Engineer: The target is an HTH hxlR-type domain-containing protein from Alphaproteobacteria.

Target sequence: MTMQDGKTRFPEGHLTCPVRRTLSVISGKWTLLILHELMVQPRRFNALKRDLNGISQRLLTAQLKAMVEEGLVHREVHDVVPPHVEYSLTAKGHSLKPVIDALEAWGAAEIAAEPAG

Starting nanobody, numbered sequentially along the chain: DVQLVESGGGLVNPGGSLRLSCAASGRTSSGNARGWFRQAPGKEREFVVAITTSGRTVDAVSLEGRFTISRDNAKNTVYLQINSLRPEDTAVYYCASGFLDDDTDEFLAEYVDYWGQGTLVTVSS

Structure prediction before any mutation:
């Protein structure tokens, strides 16, 4: 994406800008953090809530619903004993791994550069 | 870990009543609510009733108050009283422990940490 010097690589304003398209799918920190957690393994709701310290139950419910609707997350009801509900990444959700990895790498470098308290 | 064990299911006539029990064993240290769900053959599990740690009760409006929850903290047990039983109440009844949403009074299946194994209630036709 090239946004400088008055002319973009993607005419019709910003509708074809790849970065803006990606942000329309993964906006907000909780979307990315949920993706990060689900990259490891499928999770039950309350496990996600515990691991995502600071998210409210209402917000996690809304975020997961939106991610299912966007095709990033799959919600499965396991009709076994005991029955349970799990969230997992779809193929589309897994395809964001390079993005999540880049975020993690950049953040780790920032943390390592912080002065010892 | 927590184990939940339901009892009291069985065959009843229409118009009858039944009381289910759910005893919790182990340390019940998570969640703010205990409750009951049910699942009829071929249908999704649905919320019936819950009681919070403060003693507040929430029930599914569609059940018209026929389902009442109570608890005995000394026995770590919750009870489901089912009155005016109808054939459509035939289902496996599951007790549950988890997190009721204080703002919406919702106790969705995904908010449940621990489920019992279920007890079958059959209402004859």
């Amino acid at each position: 994406m090239t946004m400088q010097d008055g002319k973009t690589r993607f005419p019709e304003g910003h509708l074809t800008c790849p970065v803006r398209r990606t942000l329309s799918v993964i906006s907000g920190k909780w979307t990315l953090l949920i993706l990060h957690e689900l990259m490891v393994q499928p999770r039950r709701f309350n496990a996600l809530k515990r691991d995502l310290n600071g998210i409210s139950q209402r917000l996690l419910t809304a975020q997961l619903k939106a991610m299912v609707e966007e095709g990033l997350v799959h919600r499965e009801v396991h009709d076994v004993v005991p029955p349970h509900v799990e969230y997992s990444l779809t193929a589309k959700g897994h395809s964001l791994k390079p993005v999540i990895d880049a975020l993690e790498a950049w953040g780790a470098a920032e943390i390592a550069a912080e002065p010892a308290g | 870990d927590v184990q939940l064990v339901e009892s009291g299911g069985g065959l009843v006539n229409p118009g009858g009543s039944l009381r289910l029990s759910c005893a919790a064993s182990g340390r019940t240290s998570s969640g703010n609510a205990r409750g009951w769900f049910r699942q009829a053959p071929g249908k999704e599990r649905e919320f019936v009733v819950a009681i919070t740690t403060s003693g507040r009760t929430v029930d599914a409006v569609s059940l018209e108050g026929r389902f009442t929850i109570s608890r005995d903290n000394a026995k770590n047990t919750v009870y489901l009283q089912i009155n005016s039983l109808r054939p459509e109440d035939t289902a496996v009844y599951y007790c549950a422990s988890g997190f009721l949403d204080d703002d919406t009074d919702e106790f969705l299946a995904e908010y449940v940490d621990y489920w019992g194994q279920g007890t079958l209630v059959t209402v004859s036709s």

Analyst: All structures and outcomes here come from computed predictions, not from measurements.

Engineer: Does Asp103→Asn, in the binder's CDR3, weaken or strengthen the predicted association with the target?

Analyst: It does neither, so the starting design remains the running best. That design has no reliably modelled position on the target. The neutral Asn103 rests against the target's Arg58, but this brings no clear advantage.

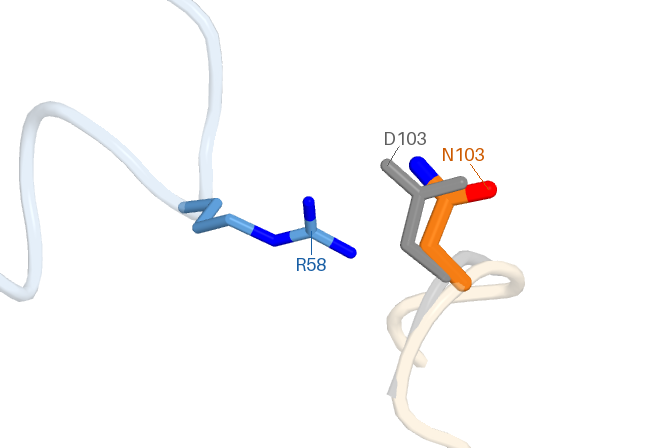
Asp103→Asn beside the target's Arg58, with the old side chain gray, the new one orange and target residues blue. Dashes in these pictures mark polar contacts in a single prediction; the discussion ignores those that don't recur across predictions.

Engineer: True or false: Tyr111→Arg, also in CDR3, is expected to outperform the running best.

Analyst: False, it is expected to underperform. An aromatic ring gives way to a flexible, positive side chain. Neither design docks convincingly, so contacts cannot explain the decline.

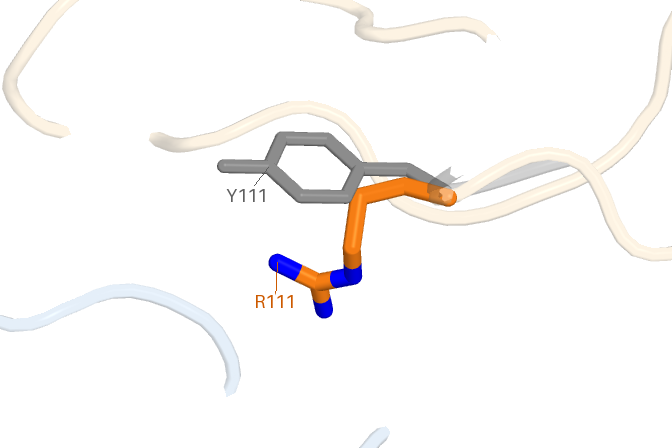
Tyr111→Arg, with the old binder laid onto the new pose and no target residue near enough to draw.

Engineer: How would Phe99→Leu/Glu110→Ser change the binder's engagement with the target?

Analyst: It weakens predicted engagement. CDR3 gives up a ring and a negative charge together, and the placement stays uncertain. Either mutation could be responsible.

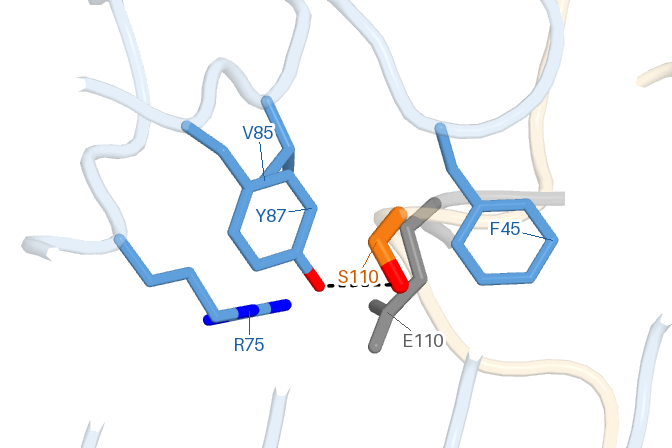
Glu110→Ser with the target's Phe45, Arg75, Val85 and Tyr87.

Engineer: How should Glu110→Ala alone rank against the running best?

Analyst: Below it in predicted binding. There are no dependable contacts to compare, but this mutant isolates position 110 and suggests that the acidic side chain offers something a methyl group cannot.

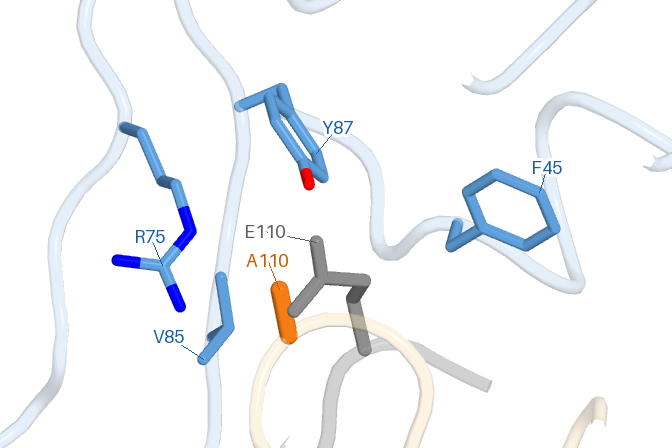
Glu110→Ala with the target's Phe45, Arg75, Val85 and Tyr87.

Engineer: Comment on whether Leu108→Met/Asp113→Trp favours or disfavours binding.

Analyst: The prediction is that it disfavours binding. One CDR3 hydrophobic residue becomes more flexible, and a small acid becomes a large ring. No credible arrangement emerges, and the two effects cannot be separated.

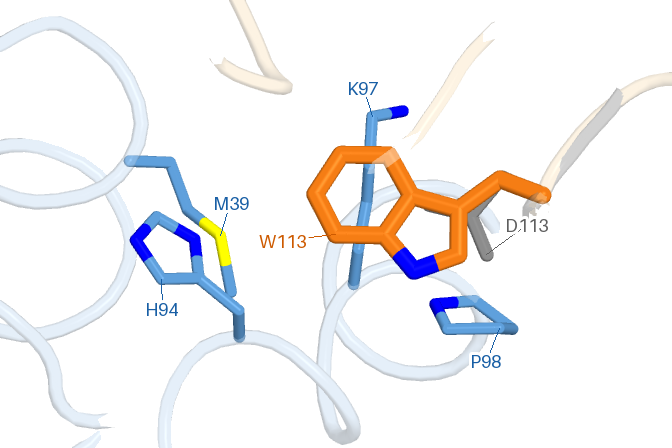
Asp113→Trp near the target's Met39, His94, Lys97 and Pro98, with the old binder laid onto the new pose.

Engineer: Does Glu110→Trp weaken or strengthen the association?

Analyst: It weakens the modelled association, and docking remains unresolved. Both a small and a large uncharged replacement now fare worse, which points toward charge at position 110 more than size.

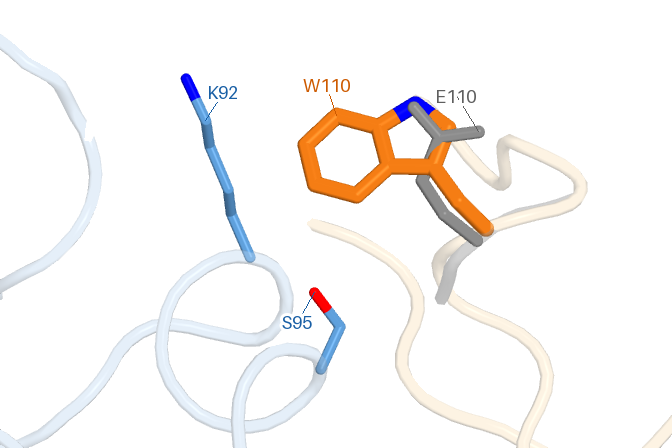
Glu110→Trp near the target's Lys92 and Ser95, with the old binder laid onto the new pose.

Engineer: True or false: Tyr111→Leu would outperform the running best.

Analyst: False, it is predicted to underperform. Leucine keeps hydrophobic character but lacks the ring and hydroxyl. Those may matter, though neither structure is certain enough to show how.

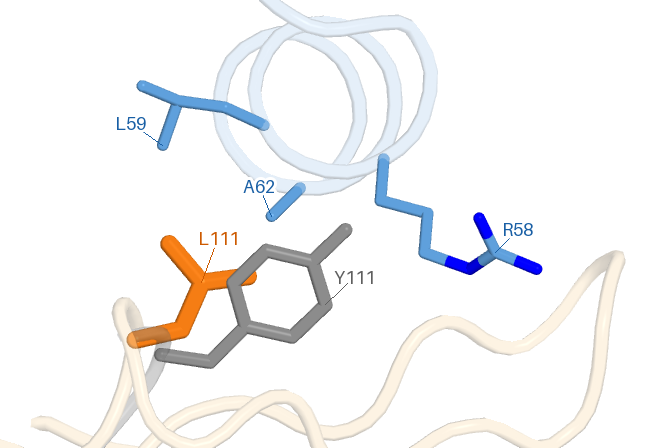
Tyr111→Leu near the target's Arg58, Leu59 and Ala62, with the old binder laid onto the new pose.

Engineer: How would Leu108→Ser change engagement?

Analyst: It weakens engagement in the prediction. A hydrophobic side chain in CDR3 becomes small and polar. With no trustworthy placement before or after, the cause is unclear.

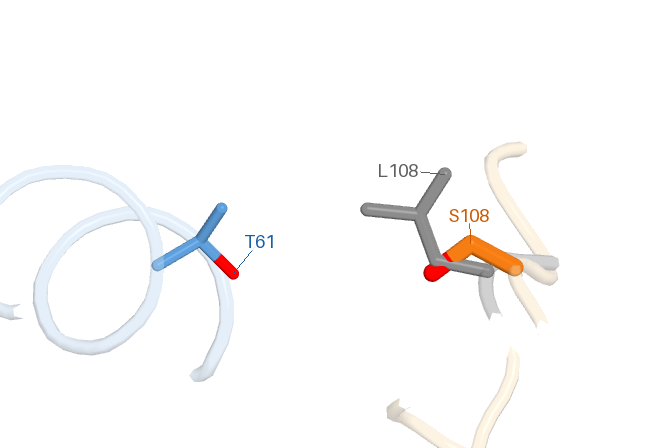
Leu108→Ser with the target's Thr61.

Engineer: Where should Asp113→Tyr rank against the running best?

Analyst: Below it, as computed. The binder still finds no definite site. This time the swap from acid to ring at 113 stands alone, so aspartate appears preferable, for reasons these structures do not show.

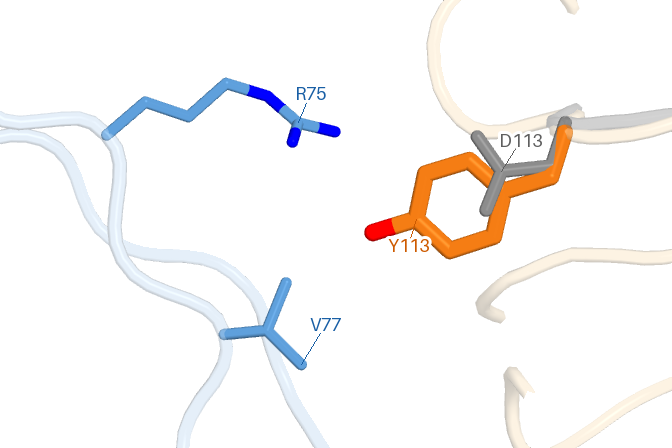
Asp113→Tyr near the target's Arg75 and Val77, with the old binder laid onto the new pose.

Engineer: Does Asp101→Glu favour or disfavour binding?

Analyst: It strongly favours predicted binding and becomes the running best. The binder now has a well-defined position. Glu101, in CDR3, forms a salt bridge with the target's Lys49 and packs against Ser56 and Gln57. Its backbone hydrogen-bonds to Gln57, and it also bonds to that residue's backbone. The charge is unchanged, so the extra methylene plausibly supplies the reach needed to anchor the loop.

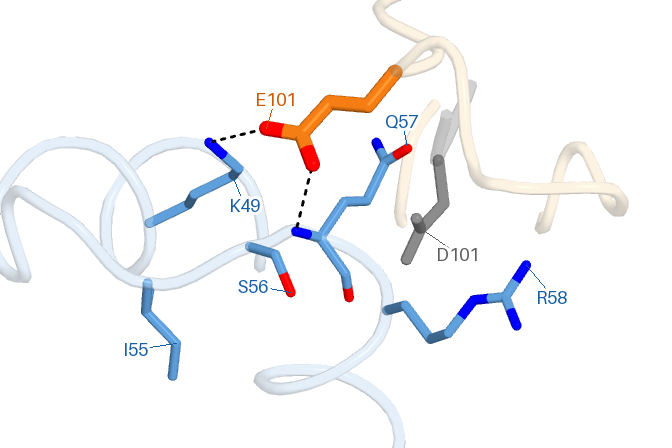
Asp101→Glu among the target's Lys49, Ile55, Ser56, Gln57 and Arg58, with the old binder laid onto the new pose.

Engineer: With Glu101 in place, does Thr104→Val weaken or strengthen the association?

Analyst: It strengthens the predicted association and is carried forward. Thr104, in CDR3, hydrogen-bonds to the target's Gln57, whereas Val104 packs against Gln57 and Arg58. The two are similar in shape, with a methyl replacing the hydroxyl. Covering the carbon stretches of these polar target side chains seems worth more than the hydrogen bond.

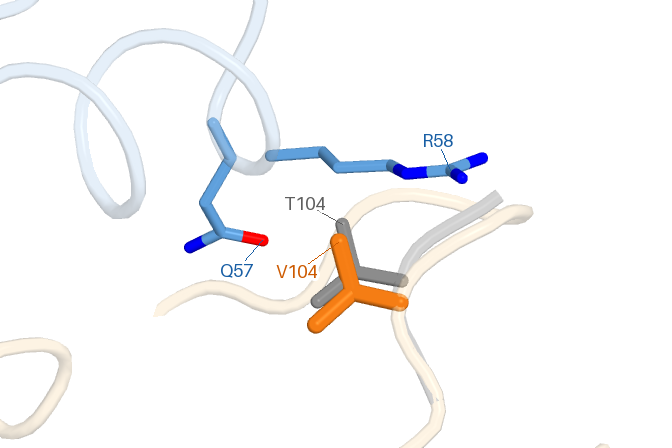
Thr104→Val beside the target's Gln57 and Arg58.

Engineer: True or false: Tyr111→Asp would outperform the running best.

Analyst: False, it is predicted to fall far short. Tyr111 packs against the target's Phe45 and Gln57, hydrogen-bonds to Thr61, and bonds to Asn46 through its backbone. With aspartate, the binder loses its defined position. A short acid presumably cannot supply the ring's packing surface or the hydroxyl's reach, and arginine and leucine also lack that combination.

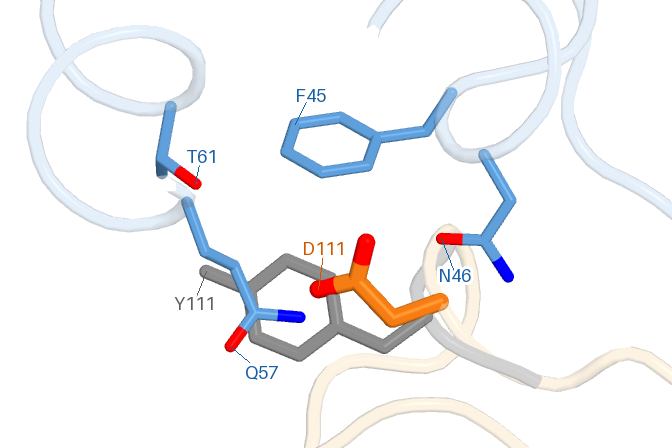
Tyr111→Asp with the target's Phe45, Asn46, Gln57 and Thr61, with the mutant laid onto the earlier design's pose.

Engineer: How would Val104→Asp change engagement?

Analyst: It greatly weakens modelled engagement. Asp104 still touches the target's Arg58, but forms no salt bridge with it and loses valine's packing on Gln57. The binder's Glu110 gains packing on the target's Tyr87, without making up the difference. Valine, threonine and aspartate together suggest that this spot prefers a nonpolar group, despite the positive charge nearby.

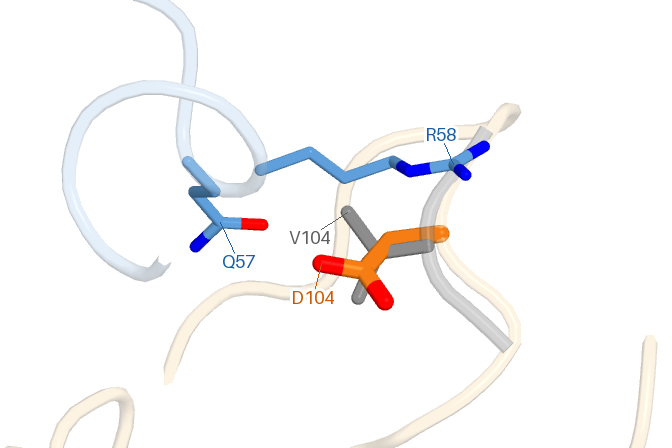
Val104→Asp beside the target's Gln57 and Arg58.

Engineer: How should Tyr111→Arg/Asp113→Thr rank against the running best?

Analyst: Far below it in the prediction. The mutant has no reliable docking, so neither Tyr111's contacts nor Asp113's hydrogen bond to the target's Asn46 can be counted on. Arginine at 111 is already unfavourable alone in the starting design, but threonine's share is unknown.

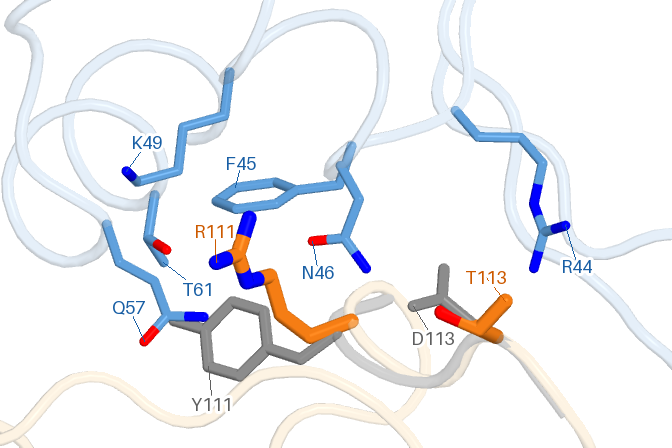
Tyr111→Arg/Asp113→Thr with the target's Arg44, Phe45, Asn46, Lys49, Gln57 and Thr61, with the mutant laid onto the earlier design's pose.

Engineer: Comment on whether Val112→Pro favours or disfavours binding.

Analyst: It strongly disfavours computed binding. Val112, in CDR3, hydrogen-bonds through its backbone to the target's Arg44, which Pro112 only grazes. The binder's framework Trp115 also loses its hydrogen bond to the backbone of the target's Pro83. Proline has no amide hydrogen and restricts the chain, so it probably disturbs the fit of this whole stretch.

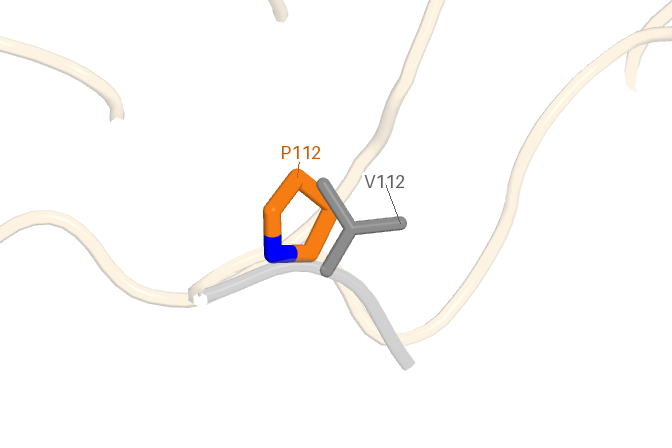
Val112→Pro, with no target residue near enough to draw.

Engineer: Does Ala109→Glu/Glu110→Asp weaken or strengthen the association?

Analyst: It strengthens the predicted association, and both CDR3 mutations join the running best. Ala109 has no consistent target contact, while Glu109 brushes the target's Val77 and Val85. Asp110 gives up glutamate's packing on Val85 but keeps the packing on Phe45, the salt bridge with Arg75 and the hydrogen bond to Tyr87.

The binder's Asp113 also gains packing on the target's Asn46 and a backbone hydrogen bond to Arg44. The shorter acid may let the loop settle closer, but neither mutation can be credited alone.

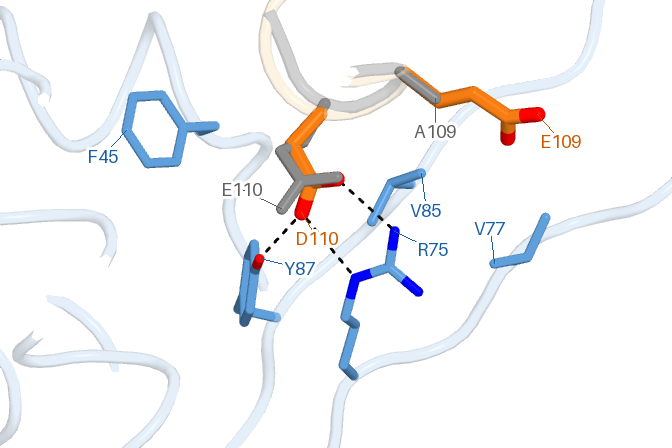
Ala109→Glu/Glu110→Asp with the target's Phe45, Arg75, Val77, Val85 and Tyr87.

Engineer: True or false: Phe99→Ser/Asp110→Trp would outperform the running best.

Analyst: False, it is expected to do far worse. Phe99 bonds to the target's Gln57 through its backbone, and Asp110 engages Phe45, Arg75 and Tyr87. The mutant cannot be placed with confidence. Tryptophan cannot make the salt bridge, which fits the poor showing of every mutant lacking an acid at 110, although removing Phe99's ring may contribute too.

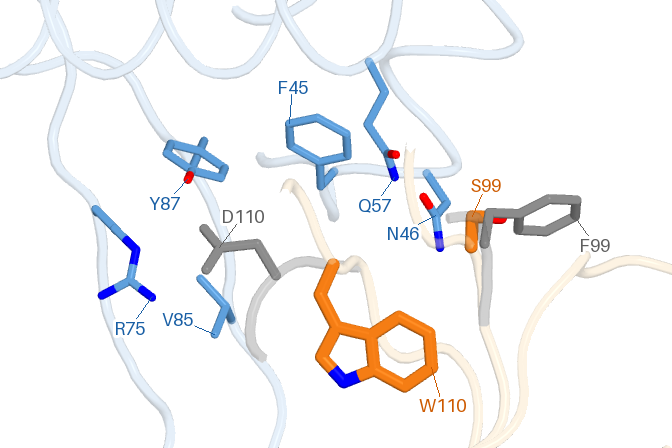
Phe99→Ser/Asp110→Trp with the target's Phe45, Asn46, Gln57, Arg75, Val85 and Tyr87, with the mutant laid onto the earlier design's pose.

Engineer: How would Tyr111→Gly/Asp113→Arg change engagement?

Analyst: It sharply weakens predicted engagement, leaving the binder's position uncertain. Glycine removes the side chain that meets the target's Phe45, Gln57 and Thr61. Arginine replaces an acid that contacts Arg44 and Asn46, bringing positive charge to an already basic patch. Either change could plausibly do the damage.

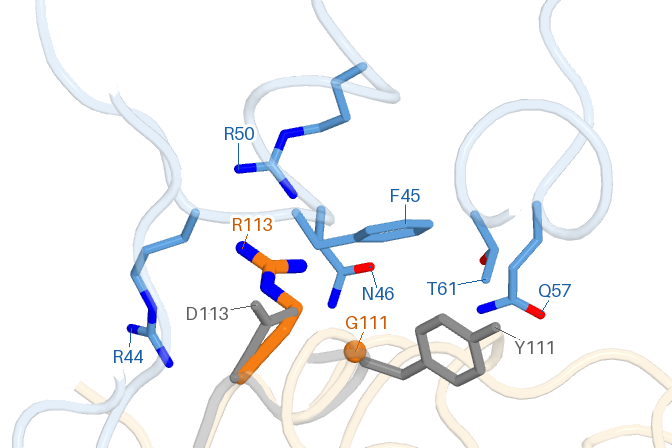
Tyr111→Gly/Asp113→Arg with the target's Arg44, Phe45, Asn46, Arg50, Gln57 and Thr61, with the mutant laid onto the earlier design's pose.

Engineer: Which design is best overall?

Analyst: The one carrying Asp101→Glu/Thr104→Val/Ala109→Glu/Glu110→Asp. Its predicted binding is far better than the starting design's, and its interface is confidently modelled.

Final sequence: DVQLVESGGGLVNPGGSLRLSCAASGRTSSGNARGWFRQAPGKEREFVVAITTSGRTVDAVSLEGRFTISRDNAKNTVYLQINSLRPEDTAVYYCASGFLEDDVDEFLEDYVDYWGQGTLVTVSS

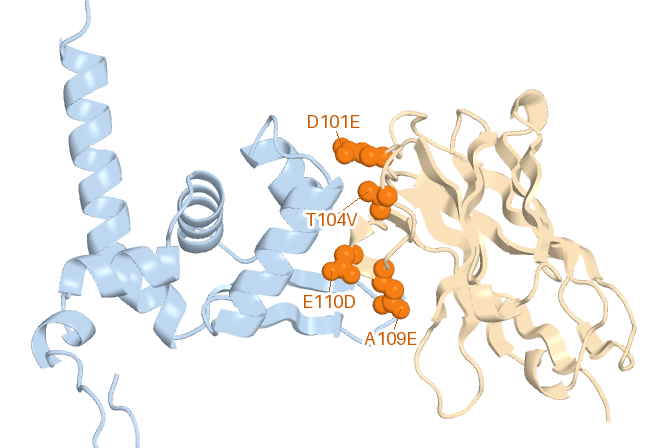
The whole final complex, with the target pale blue, the binder pale orange and the side chains that differ from the start as orange spheres.

Engineer: What does this target want from a binder?

Analyst: The predictions favour a CDR3 with acids placed to meet the target's basic residues. Binder position 101 needs glutamate's length, apparently to reach Lys49. Position 110 favours an acid facing Arg75 and Tyr87, with aspartate appearing in the best design alongside Glu109. Asp113 fits against Arg44 and Asn46. Asp103 forms a salt bridge with Arg58, although asparagine there ties in the starting design.

Between these charges, the models favour the binder's Tyr111 against the target's Phe45, Gln57 and Thr61, and a small nonpolar valine at 104 against Gln57 and Arg58. The backbones of binder residues 99 and 112 bond to Gln57 and Arg44, respectively. From the framework, Trp115 packs on the target's Pro82 and Pro83, and Arg45 on Pro83.

The predictions argue against replacing Tyr111, removing the acid at 110, or introducing proline at 112, tyrosine at 113 or serine at 108. They also disfavour aspartate at 104: even on this basic surface, an acid seems to help only where its position and reach suit a partner.